User: A methionine lies among the helices at the binding site of this target, thioredoxin from Streptomycetaceae. What does an 84-residue minibinder need to fit there?

Target: MSGARTAPDAETAGRMVEGVLDRLASSGDRAACEAAEELVRVLMEFYGGGFARVMDLLGRRPDRPAREAVEALLRDELVAGLLVLHGLHPEDTPARIARALDALPQDVESTGFDPATGELRLRLVGSGGCGCGGSPDAVEQAARDTLACFAPEVTAVTWEADTASGPVLLQIGAGPPGASVSGPNGRPPATATP

Starting binder: DREYYIYPAIAEIQGKEYPGYLLISKKTGRIRIPLETENGITEYRHPNFLFRYRYFRIEQKDRTLIITRRFDGIESEIKVKILN

A model of the two together, with the target as the first chain:
Amino acid sequence: MSGARTAPDAETAGRMVEGVLDRLASSGDRAACEAAEELVRVLMEFYGGGFARVMDLLGRRPDRPAREAVEALLRDELVAGLLVLHGLHPEDTPARIARALDALPQDVESTGFDPATGELRLRLVGSGGCGCGGSPDAVEQAARDTLACFAPEVTAVTWEADTASGPVLLQIGAGPPGASVSGPNGRPPATATP
Amino acid sequence: DREYYIYPAIAEIQGKEYPGYLLISKKTGRIRIPLETENGITEYRHPNFLFRYRYFRIEQKDRTLIITRRFDGIESEIKVKILN
């Protein structure tokens, strides 16, 4: 259910690249894995240079059309994520965190970010009946995905207790918490079903 | 976890120590670092390879993993000392 033809964002593309690299590493062919990593680095540097040139050209005459063009780029989640990926996003960490949280359908508030550790503390605002449209796990995953694109320096997310009543363990697993819970006790009972 | 090598560890972040674990995927070598903090258990995860190559550097000296992060001119280290 993609809803539309959507190019992968930077986090999704990164996971796809990592999946390919993981497959090469698992094959035991170290030389191929190293070559693939170098290939990715070289392409990243080349395209990053292109994006840097675009941002430089837009900044040479910062008139209203150029500023409006930059703002349009920053509003586009895919483009903004690419700018972040290449270190070219003009906004600082708090502003990029704010953009990531604004992209969520739920009202999520930052209560603090520690730049030295990468820990971001979040709270779901107005979490009554209306705010519970999504499950807590779904809100957390959406926040992590958006933050991964806009603010990769956020490497740990902690939910304050009254809205993220699920334990922090759901975040530690990073796997689908429902899968481990729906899984019987770590393995299926041999005779439970049929 | 059977998919991970699991090492008891102490992470030093800005001079403060946090007990926890270093998990290394047997399949991929990727790392996860769940730590006990004042906010409960917080897991430090590395971004995907595209962000890692640009913003993170990981090196190992003896039994210590040193993870250097650089964002917006701010550089910080997480030192993960493997126990035993």

Reply: Every contact and outcome here is inferred from predicted structures, and nothing is measured. Each design mutates the template, meaning the best binder so far.

User: Binder N48 hydrogen-bonds to target E11 and rests on G14. What does N48Y do?

Reply: Predicted binding is about the same, so the template stays. Tyrosine lies along target E11, G14, R15 and E18, and this broader packing may offset the lost hydrogen bond.

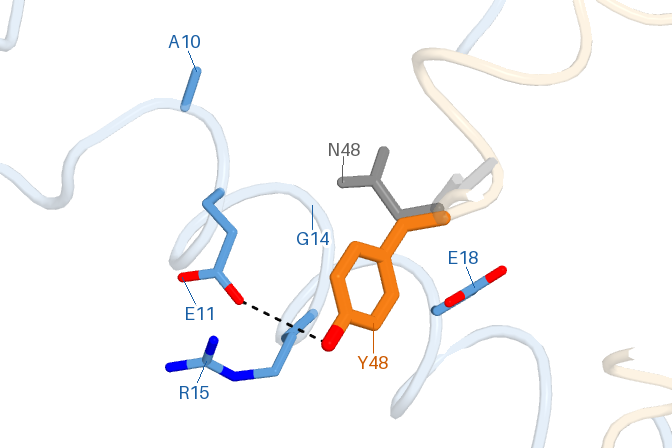
N48Y near target E11, G14, R15 and E18, with the old side chain gray, the new one orange and target residues blue. Throughout, dashed lines are the polar contacts of just the one model drawn; only those that persist from model to model count as bonds in the text.

User: What about T28R with F51G? Loop residue T28 touches target D22, while helical F51 meets target A10, V84, L85 and P152.

Reply: The pair comes out behind in the prediction, with no reliable placement on the target. Glycine removes a hydrophobic side chain and may loosen the helix, but either mutation could be responsible.

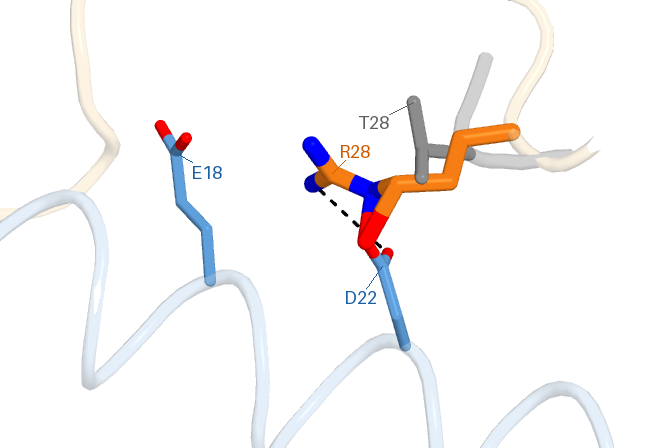
T28R beside target E18 and D22.

User: And F51I alone, at that same patch?

Reply: This is a better predicted binder and becomes the template. Isoleucine keeps target L85 and P152 as the binder shifts. Binder L50 gains target V17, while binder N48 loses its bond to E11. A smaller hydrophobic side chain may let the helix settle more closely.

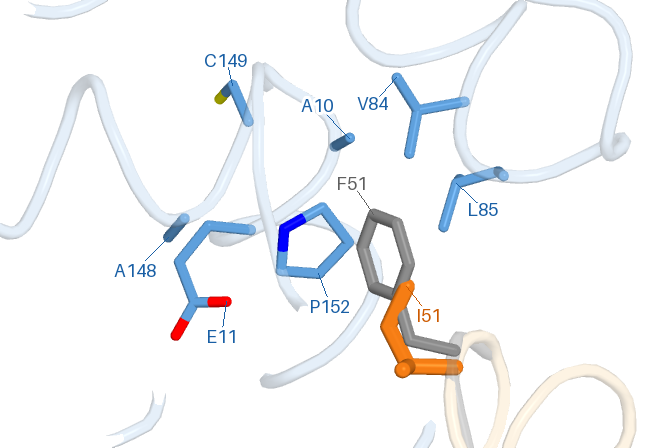
F51I among target A10, V84, L85 and P152.

User: Binder Q14 touches target A116, and L50 nestles against target G14, V17, L85 and the methionine, M44. How do Q14V and L50V fare together?

Reply: Predicted binding is weaker, and the binder's position is uncertain. Both side chains shorten and may lose reach, though this design cannot separate their effects.

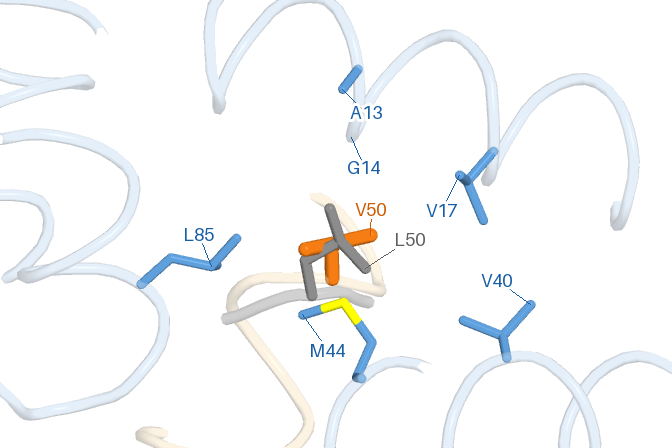
L50V, one of the paired mutations, with target G14, V17, M44 and L85.

User: F71, on a binder strand, leans on target P152 and E153. What happens with F71N?

Reply: The modelled interface deteriorates, leaving no dependable arrangement. A small polar amide probably cannot replace an aromatic ring against proline and the carbon stem of glutamate.

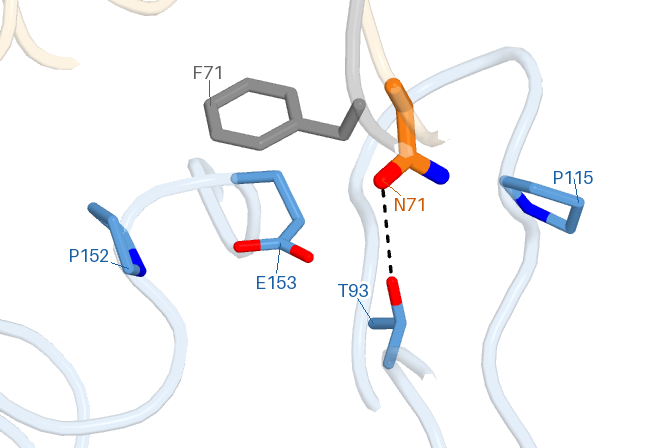
F71N next to target P152 and E153.

User: What if L50V comes alone, changing the leucine that meets target G14, V17, M44 and L85?

Reply: It is a far poorer predicted binder than the template, with no convincing docked position. Valine is hydrophobic too, but is shorter and less suited to helices, so reach and shape probably matter here.

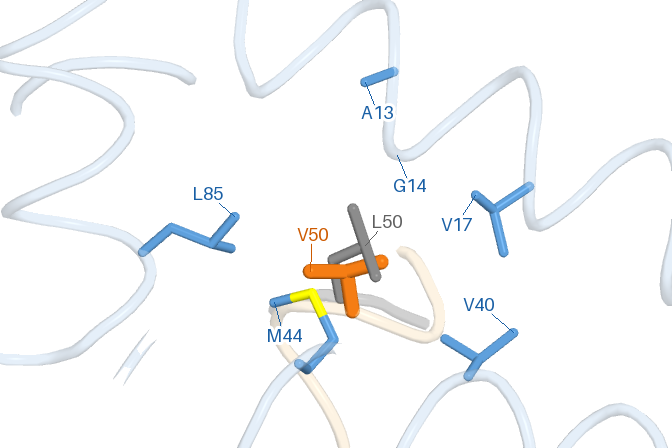
L50V facing target G14, V17, M44 and L85.

User: Binder R54 hydrogen-bonds to the backbone of target L85 and lies against H86. How does R54L compare?

Reply: It comes out behind in the prediction. Leucine touches target L85, but its side chain cannot donate a hydrogen bond. The binder shifts, gaining contacts with target E119 and A156 while losing others with D22 and E37, including binder R30's salt bridge to D22. Arginine's bond may help hold the helix in place.

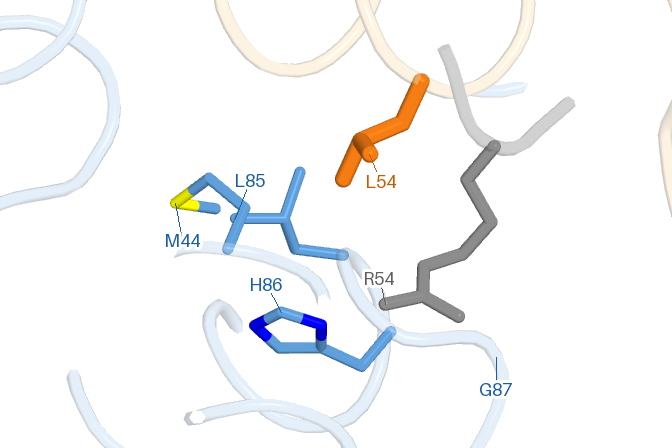
R54L alongside target L85 and H86.

User: Q14Y puts a ring where glutamine touches target A116. What follows?

Reply: Predicted binding is weaker. Tyrosine still touches target A116, and binder N48 regains its bond to target E11, so the contacts do not explain the decline.

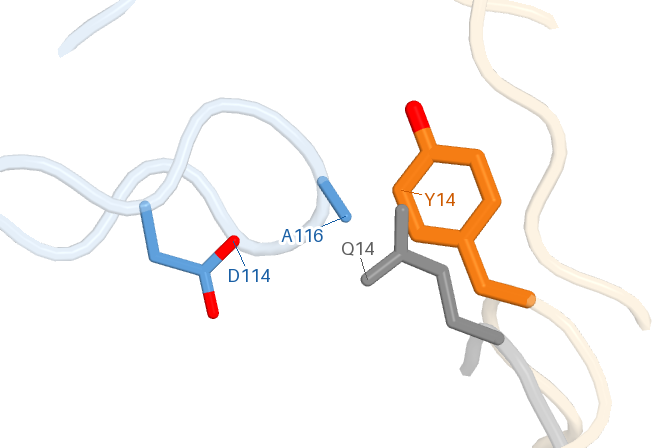
Q14Y near target D114 and A116.

User: Consider Y55M with D72E. Y55 hydrogen-bonds to the target backbone at V84 and G87. D72 touches target D92, hydrogen-bonds to T93, forms a salt bridge with R96 and sits near the like-charged E153.

Reply: The result is a poorer predicted binder whose placement is unresolved. Methionine lacks tyrosine's hydroxyl, and the longer glutamate may misalign the polar contacts, but neither mutation is isolated.

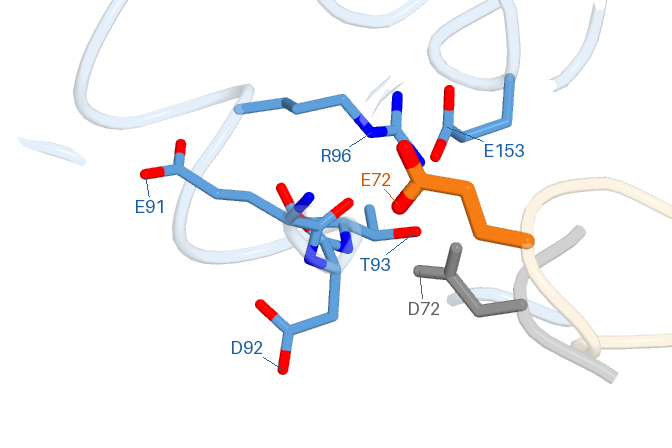
D72E, overlaid on the template's pose, with target D92, T93, R96 and E153.

User: Binder I51 sits against target L85 and P152. What does I51G give?

Reply: The modelled interface deteriorates sharply, and no clear binding position emerges. Since both phenylalanine and isoleucine cover this patch, glycine probably leaves a gap, and it may also destabilize the helix.

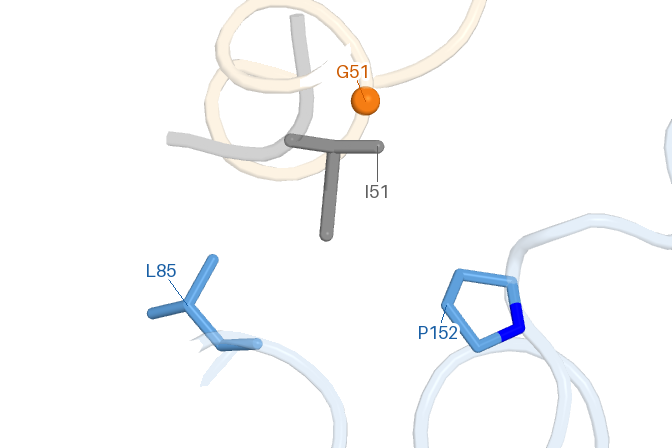
I51G opposite target L85 and P152.

User: Binder R69 hydrogen-bonds to the target backbone at P115 and E153. How about R69F?

Reply: Predicted binding is much weaker, with no trustworthy fit. Arginine appears to tie these target loops to the binder through their carbonyl oxygens, to which a phenyl ring cannot offer the same bonds.

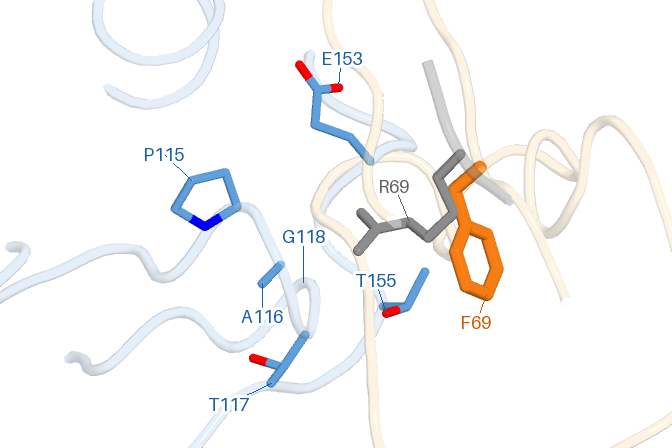
R69F, superimposed on the template's pose, near target P115, A116 and E153.

User: L50S puts serine where leucine meets target G14, V17, M44 and L85. Where does that land?

Reply: It comes out far behind in the prediction, without a settled position. Serine is short and polar, and together with the valine result this suggests that the patch needs both length and hydrophobicity.

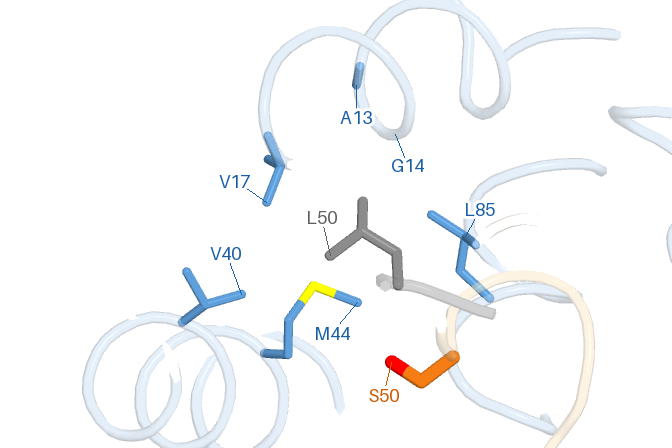
L50S, laid onto the template's pose, among target G14, V17, M44 and L85.

User: Binder K27 has a backbone hydrogen bond with target S26, and Y44 rests on target T155. What do K27E and Y44H do together?

Reply: The modelled interface improves, and both mutations join F51I in the template. E27 only grazes target S26, while H44 hydrogen-bonds to target T155 and touches A156. As the binder shifts, its T42 meets target E119, its E43 gains a backbone hydrogen bond with R144, and its R45 bonds to Q141, although its D72 loses the bond to T93's backbone. A closer fit along the strand carrying H44 may explain the gain, but neither mutation can take sole credit.

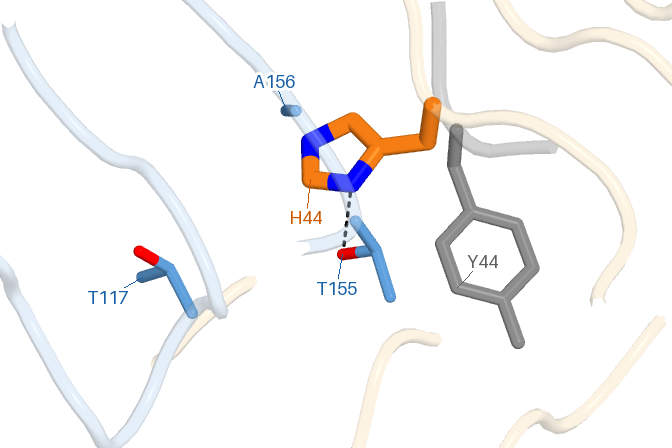
Y44H beside target T117, T155 and A156.

User: H46, in a binder loop, only brushes target E18. What is the effect of H46P?

Reply: Predicted binding is much stronger, making this the new template. Proline itself has no consistent contact with the target. The binder moves so that its R30 forms a salt bridge with target E18, its T42 hydrogen-bonds to E119, and its Q14 trades A116 for T117. Binder Y55 loses its bond to target V84's backbone. Proline restricts the backbone, so it may stiffen the link between the binder's contacting strand and helix in a favorable shape.

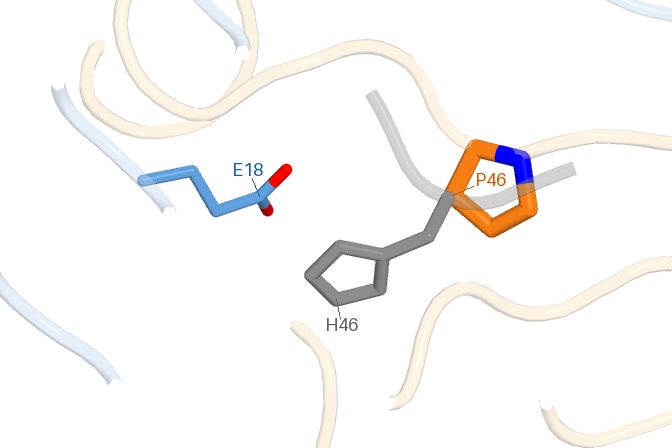
H46P near target E18.

User: In this template, binder N48 again bonds to target E11 and touches G14. What does N48Q change?

Reply: It makes a far poorer predicted binder. Glutamine bonds to the backbone of target A10 and lies against E11 and G14. The binder shifts, restoring its Y55 bond to target V84 but drawing its Q14 and R69 off target T117. Tyrosine also gives up the E11 bond, with little effect on the starting template, so the shift may matter more than that loss.

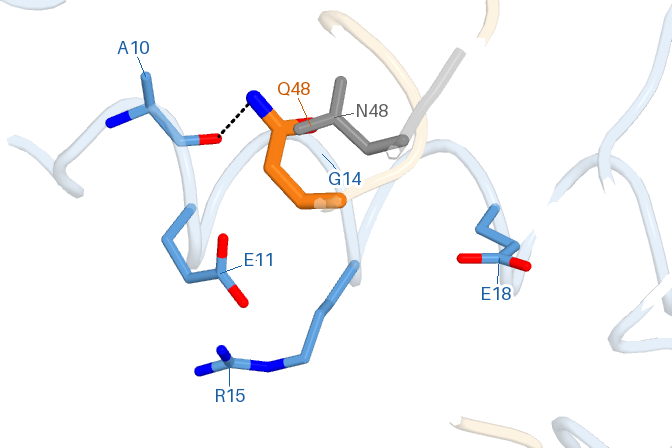
N48Q with target A10, E11 and G14.

User: Which design is best overall?

Reply: The one carrying K27E, Y44H, H46P and F51I. It is a far better predicted binder than the start, with a confidently modelled interface.

Final binder: DREYYIYPAIAEIQGKEYPGYLLISKETGRIRIPLETENGITEHRPPNFLIRYRYFRIEQKDRTLIITRRFDGIESEIKVKILN

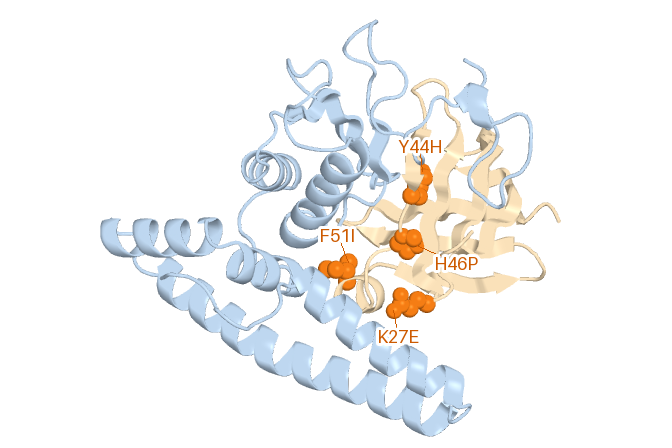
The final complex, with the target pale blue, the binder pale orange and the side chains that differ from the start as orange spheres.

User: So what does this target want from a binder?

Reply: The predictions favor a hydrophobic helix face, with leucine at binder position 50 against target V17, M44 and L85, and isoleucine at 51 against L85 and P152. Binder F49 and Y53 extend that face, though no mutation tests them. Around it, they favor arginines at binder positions 54 and 69 to bond with the target backbone, phenylalanine at 71, and proline in the connecting loop at 46. The binder strand carrying H44 runs along target T155 to T158, and that histidine is supported only in combination with E27.

They disfavor valine or serine at binder position 50, glycine at 51, hydrophobic replacements for those arginines, asparagine at 71, tyrosine at 14, glutamine at 48, and Y55M paired with D72E.